Client: A loop histidine sits amid the binding site on my target, the MSP domain-containing protein from Rhabditomorpha.

The target sequence: MGVELSMNPSRCDIGVAGGTKKYKLINHCDRMLAYKIIINPGSNYSVPENQLYGLIQIGYTAEIDITRKAGKPRPDKMIIQYASVGQDARDPKQSFTTGKPVGEITGETTVKLIAAE

My starting 81-residue minibinder: QSPEELKRLAAEYMARYREQGLPFPSLVGLRVMARYYGAKYGRRAGRKAWRLVEKVRAAIQTDEEKAERYAEELEAMVESA

Computed backbone of the complex, before any changes:
Amino acid sequence: MGVELSMNPSRCDIGVAGGTKKYKLINHCDRMLAYKIIINPGSNYSVPENQLYGLIQIGYTAEIDITRKAGKPRPDKMIIQYASVGQDARDPKQSFTTGKPVGEITGETTVKLIAAE
Amino acid sequence: QSPEELKRLAAEYMARYREQGLPFPSLVGLRVMARYYGAKYGRRAGRKAWRLVEKVRAAIQTDEEKAERYAEELEAMVESA
């Protein structure tokens, strides 16, 4: 089972001083994808609320901003759930209302959140 | 879908990556290209093409140069057919 959605760069290595970096979510699937980003409550990392859900057309990407608070490195992760949707879909949240992705093609991509020194 | 339609779709998806300046091969484009090759030249040809797509997929996040070489190999195979 392959991953249908990935992040580029594939690793989030924002340094211990903190900061914000831009990342692309890439749709490798031959369907439009809805996605949902999940970060643990209380994490040193965040993504703007308006980027936590989105739609990504076939052959396109979505841009997200990941912000890290200044602080010592602690291993953490970000989960990106995804589900295929019809070309006329408008609300990505509809694919995740049951607590898990709903669609003909679904899955998760896990991003390690590791601070660079 | 007919081979001609698959060829058009592969070109379209490759163009979408170029429009965005993505630094790596268009996996969705390559997947459609492999379907085209299988539809035109048969199941054995399709499996050969798909194997190259899987090599691109396996390398795309760890070794972009290798992923590019496999993608070029697939493209060359399709062009020479």

Consultant: All structures and binding effects here are computed, not measured.

Client: The first binder mutation is p.Glu79Leu, in helix 4, where the glutamate has no lasting target contact. Is it worth pursuing?

Consultant: Not for binding, which is predicted to be unchanged. Leucine also stays clear of the target, which probably explains it. The starting design stands.

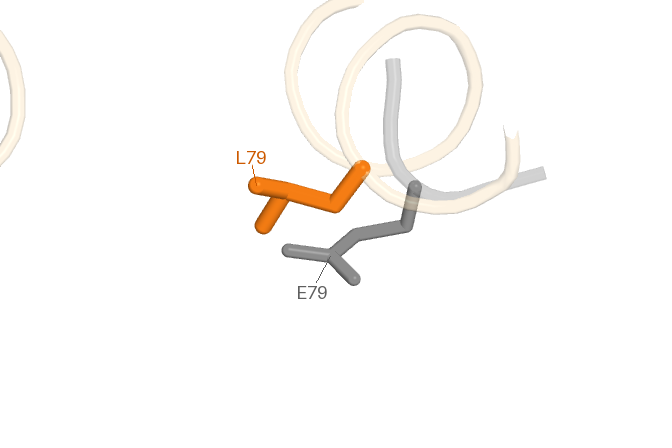
Mutation p.Glu79Leu, with the old binder overlaid on the new pose, old side chain gray and new orange; target residues, blue in close-ups, are too distant to appear. The close-ups each come from a single predicted structure, whose polar contacts are dashed; only those that persist from model to model count as bonds in the text.

Client: Binder loop residue Phe24 rests against target Asn8 and Ile26. Could you check whether p.Phe24Ile gives the target a stronger partner?

Consultant: Yes, a far stronger one in the predictions, so it is carried forward. Isoleucine keeps only the Ile26 contact, while binder Tyr17 and Val28 gain packing against target His28. The smaller hydrophobic side chain may let its neighbors settle closer.

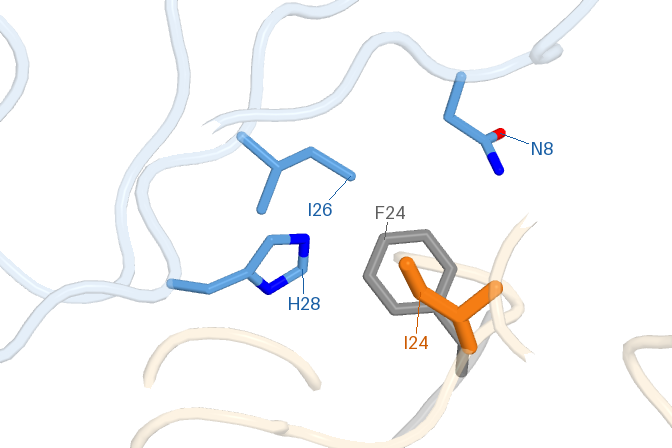
Mutation p.Phe24Ile, with target Asn8, Ile26 and His28.

Client: Tyr17, in binder helix 1, touches target Ile26, His28 and Gly59 and hydrogen-bonds to that histidine. Is p.Tyr17Ser going to bind worse?

Consultant: No, it is predicted to bind better, and it stays. Serine makes no steady contact, but the backbones of binder Leu27 and Val28 now hydrogen-bond to target His28. Removing the ring plausibly makes room for that pairing.

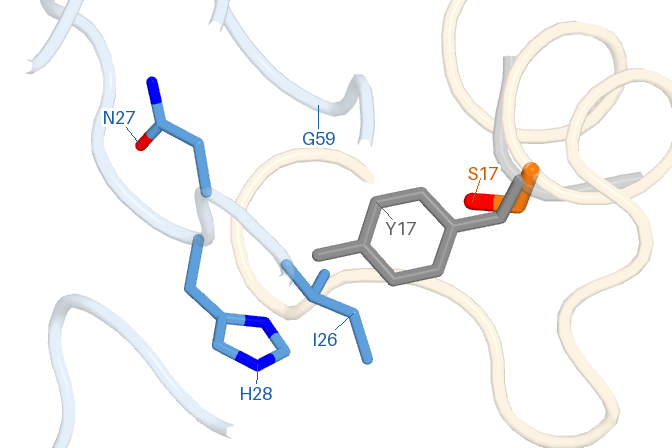
Mutation p.Tyr17Ser, with target Ile26, Asn27, His28 and Gly59.

Client: Glu64, in binder helix 4, hydrogen-bonds to target Asn8 and Ser10 and lies against Pro9. Does p.Glu64Leu lose affinity?

Consultant: Yes, predicted affinity falls sharply, so glutamate stays. Leucine only grazes Asn8. Its side chain cannot form hydrogen bonds, which this polar patch appears to need.

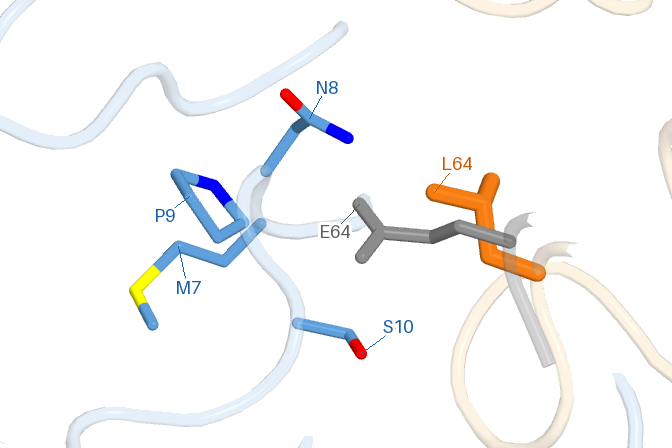
Mutation p.Glu64Leu, with target Met7, Asn8, Pro9 and Ser10.

Client: Binder loop residue Leu22 contacts target Ile26 and Thr61. Is p.Leu22Ile better, worse or the same as the best design so far?

Consultant: Better, by prediction, and it is adopted. Isoleucine touches the same residues, and binder Arg57 regains contact with target Val3. These contacts don't clearly explain the gain.

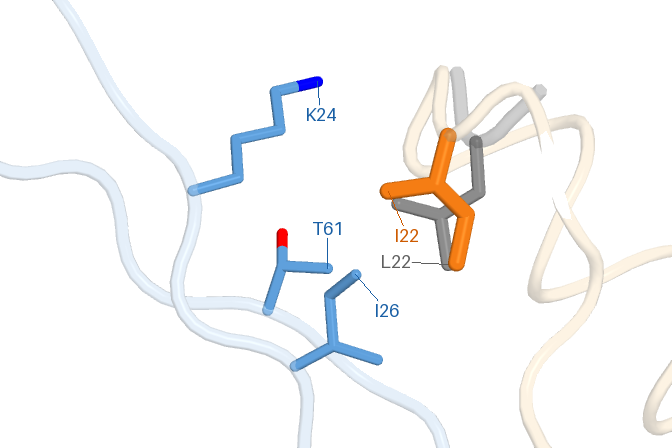
Mutation p.Leu22Ile, with target Lys24, Ile26 and Thr61.

Client: The next candidate pairs p.Tyr13Phe in helix 1 with p.Leu27Phe in helix 2. The tyrosine leans on target Ile58, while the leucine touches target His28 and bonds to it through the backbone. Would you keep it or drop it?

Consultant: Drop it; modelled binding suffers badly. Phe13 merely brushes target Gly59, while Phe27 retains His28 and adds target Val3. Binder Val28 loses its backbone bond to His28. That loss may matter, but neither mutation can be blamed alone.

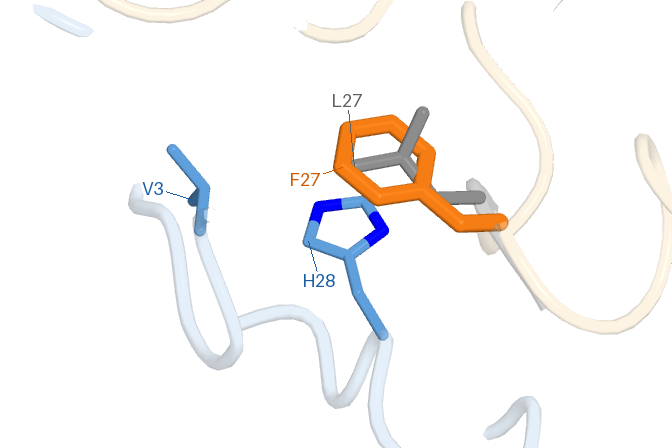
Mutation p.Leu27Phe, with target Val3 and His28.

Client: Binder loop residue Gln61 touches target Ser6 and Thr109 and hydrogen-bonds to the backbone at Met7 and Ser10. Is p.Gln61His worth pursuing?

Consultant: No, it is expected to bind worse. Histidine keeps Ser6 and has a backbone bond to Ser10, but trades Met7 and Thr109 for target Met1 and Gly2. Glutamine's flexible amide probably suits the strand's backbone better.

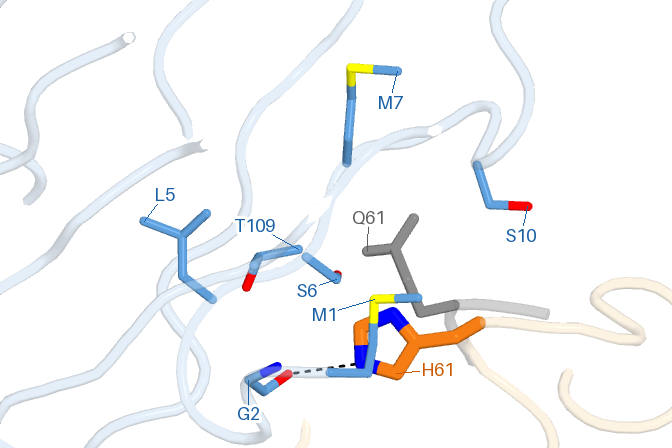
Mutation p.Gln61His, with target residues including Met1, Gly2, Ser6, Met7, Ser10 and Thr109.

Client: Arg16, in binder helix 1, hydrogen-bonds to the backbone of target Ile58 and lies along Gly59 and Tyr60. Does p.Arg16Trp make a stronger partner?

Consultant: No, a much weaker one, as modelled. Tryptophan still touches Gly59 and Tyr60, but bonds to the Gly59 backbone instead. Binder Gln20 loses its contact with Tyr60 and its hydrogen bonds to target Thr61, suggesting that the bulky ring disturbs this neighbor.

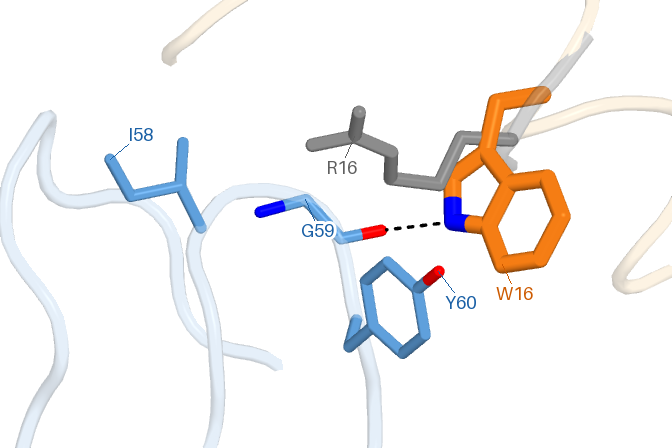
Mutation p.Arg16Trp, with target Ile58, Gly59 and Tyr60.

Client: Back to binder Tyr13, against target Ile58. Is p.Tyr13Met going to bind worse?

Consultant: Yes, far worse in the predictions. Methionine still reaches Ile58, but binder Val28 loses its backbone bond to target His28 and its contact with Asp30. Both candidates lacking Tyr13 lose that bond, so tyrosine may help position helix 2.

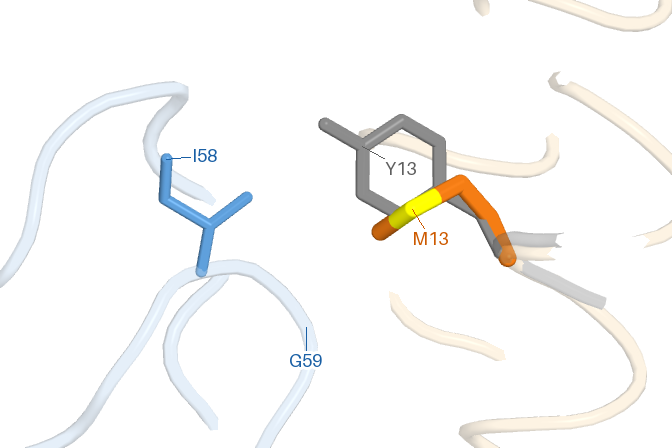
Mutation p.Tyr13Met, with target Ile58 and Gly59.

Client: Does p.Leu27Asn lose affinity, given that binder Leu27 sits against target His28?

Consultant: No, predicted affinity is preserved, though without a gain leucine stays. Asparagine keeps both the packing and the backbone bond to His28, so a hydrophobic side chain seems unnecessary here.

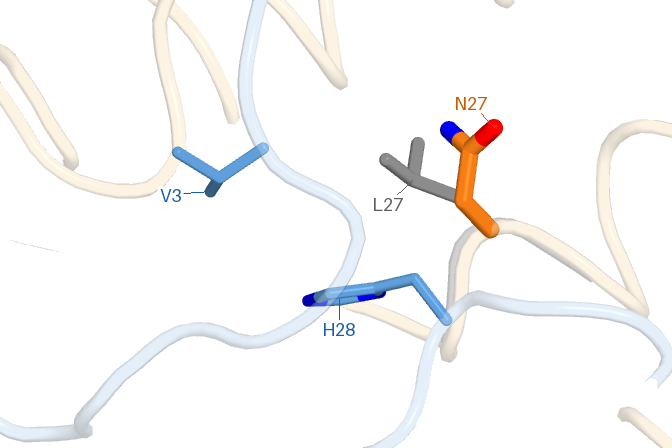
Mutation p.Leu27Asn, with target Val3 and His28.

Client: Ile60, in binder helix 3, touches target Val3. Is p.Ile60Asn better, worse or the same?

Consultant: Much worse, as computed. Asparagine finds no stable contact and the binder shifts, losing hydrogen bonds from its Gln20 to the target's Thr61 backbone and from its Leu27 to target His28. Hydrophobic packing here probably steadies the whole pose.

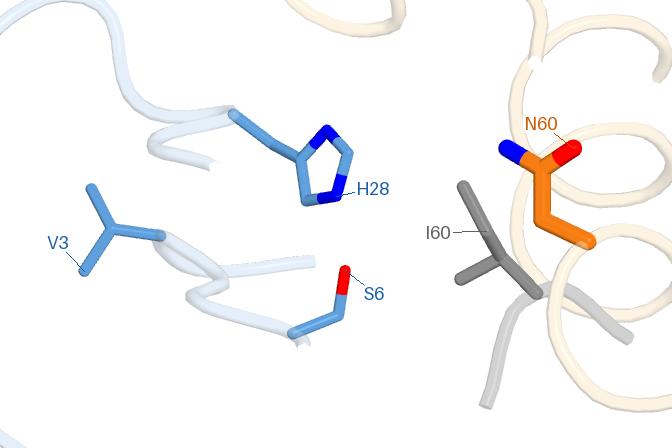
Mutation p.Ile60Asn, with target Val3, Ser6 and His28.

Client: Binder loop residue Ser26 only skims target Ile26, Asn27, His28 and Gly59. Would you keep p.Ser26His or drop it?

Consultant: Either way; predicted binding hardly shifts, so the best design so far stands. Histidine meets target Ile26, Gly59 and Tyr60, bonding to the backbone at Gly59 and Tyr60. Lost packing by binder Ile22 and Ile60 may offset these additions.

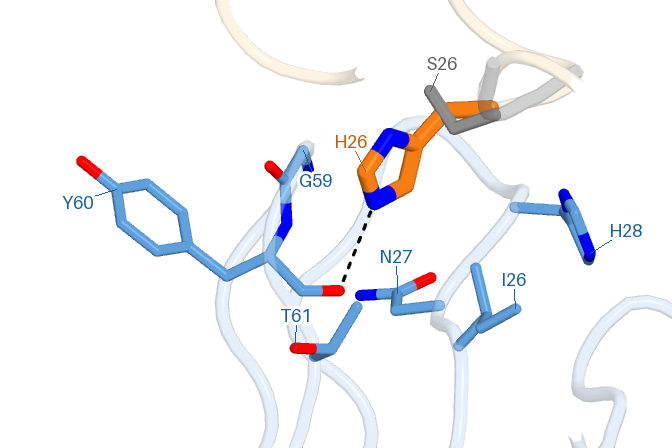
Mutation p.Ser26His, with target Ile26, Asn27, His28, Gly59, Tyr60 and Thr61.

Client: Another candidate combines p.Ser26Ala with p.Arg57His in helix 3, where arginine bonds to the backbone of target Met1 and touches Gly2 and Val3. Is it worth pursuing?

Consultant: Yes, it is predicted to bind better, and both mutations are carried forward. Alanine skims the same residues as serine. Histidine hydrogen-bonds to target Glu4 and the Gly2 and Val3 backbones, while binder Arg31 gains a salt bridge to Glu4. That polar network may be the reason, but neither mutation is tested alone.

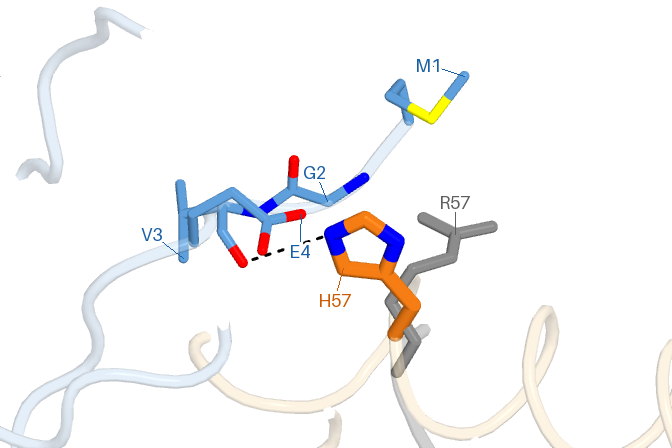
Mutation p.Arg57His, with target Met1, Gly2, Val3 and Glu4.

Client: Binder Ile22 now touches only target Ile26. Does reverting it with p.Ile22Leu give a stronger partner?

Consultant: No, an equivalent one by prediction, so isoleucine stays. Leucine recovers target Thr61 without evident benefit. Isoleucine's earlier advantage apparently depends on the surrounding design.

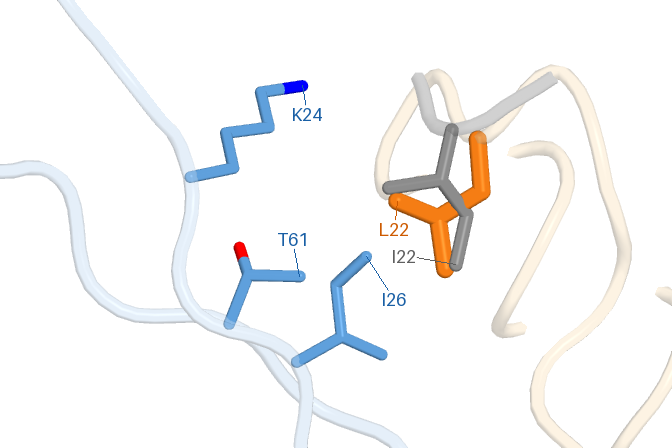
Mutation p.Ile22Leu, with target Lys24, Ile26 and Thr61.

Client: Ala58, in binder helix 3, scarcely reaches target Gly2. Is p.Ala58Leu going to bind worse?

Consultant: No, about equally, as modelled, and alanine stays. Leucine rests on target Met1, and contact with a chain end probably offers little.

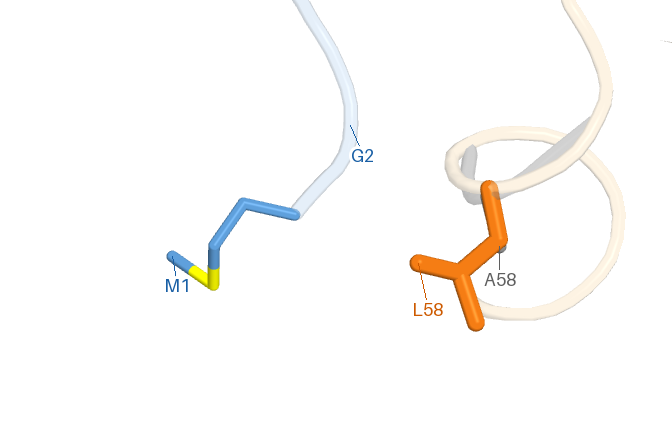
Mutation p.Ala58Leu, with target Met1 and Gly2.

Client: Binder Ile60 now contacts target Ser6 and His28, while binder Glu64 holds target Asn8, Pro9 and Ser10. Does combining p.Ile60Phe and p.Glu64Arg lose affinity?

Consultant: Yes, predicted affinity is lost, so neither is kept. Phenylalanine retains Ser6 and His28, but arginine has no steady contact. Losing glutamate's hydrogen bonds is a plausible cause, as with p.Glu64Leu, though phenylalanine's own effect is unknown.

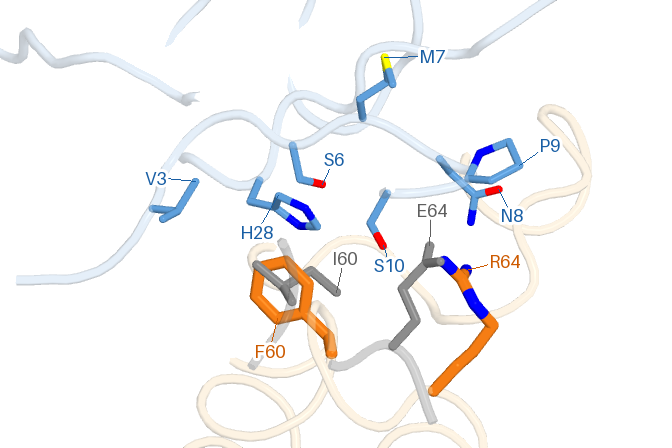
Mutations p.Ile60Phe and p.Glu64Arg, with target Val3, Ser6, Met7, Asn8, Pro9, Ser10 and His28.

Client: Which design is best overall?

Consultant: The one carrying p.Tyr17Ser, p.Leu22Ile, p.Phe24Ile, p.Ser26Ala and p.Arg57His. It is predicted to bind far better than the start, with a confidently modelled interface.

Its sequence: QSPEELKRLAAEYMARSREQGIPIPALVGLRVMARYYGAKYGRRAGRKAWRLVEKVHAAIQTDEEKAERYAEELEAMVESA

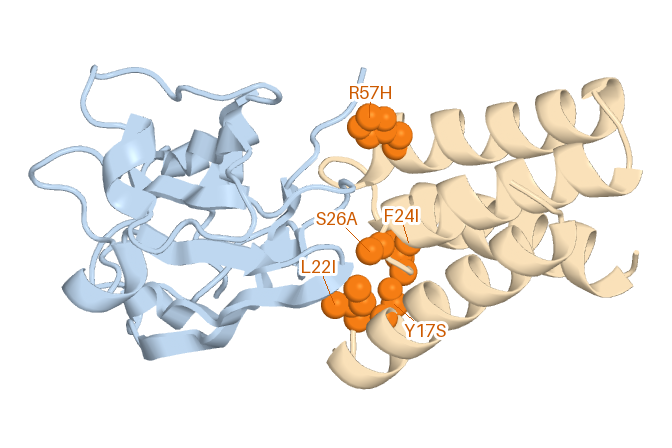
The final complex, target pale blue and binder pale orange, with side chains that differ from the start as orange spheres.

Client: What does this target want from a binder?

Consultant: The predictions favor backbone hydrogen bonds from binder positions 27 and 28 to target His28, with serine at 17 and isoleucine at 24 in place of aromatic rings. Along target Ile58 to Thr61, they favor binder Tyr13 for packing and Arg16 and Gln20 for hydrogen bonds. Binder positions 22 and 60 suit aliphatic side chains, the former against target Ile26, the latter against Ser6 and His28.

The remaining preferences are polar: binder Gln61 and Glu64 facing target Ser6 to Ser10 and, less certainly, binder His57 and Arg31 around target Glu4. The predictions argue against replacing binder Tyr13, Gln61 or Glu64, putting tryptophan at 16, or making 60 polar. Extra contacts from larger side chains at 26 or 58 bring no expected gain.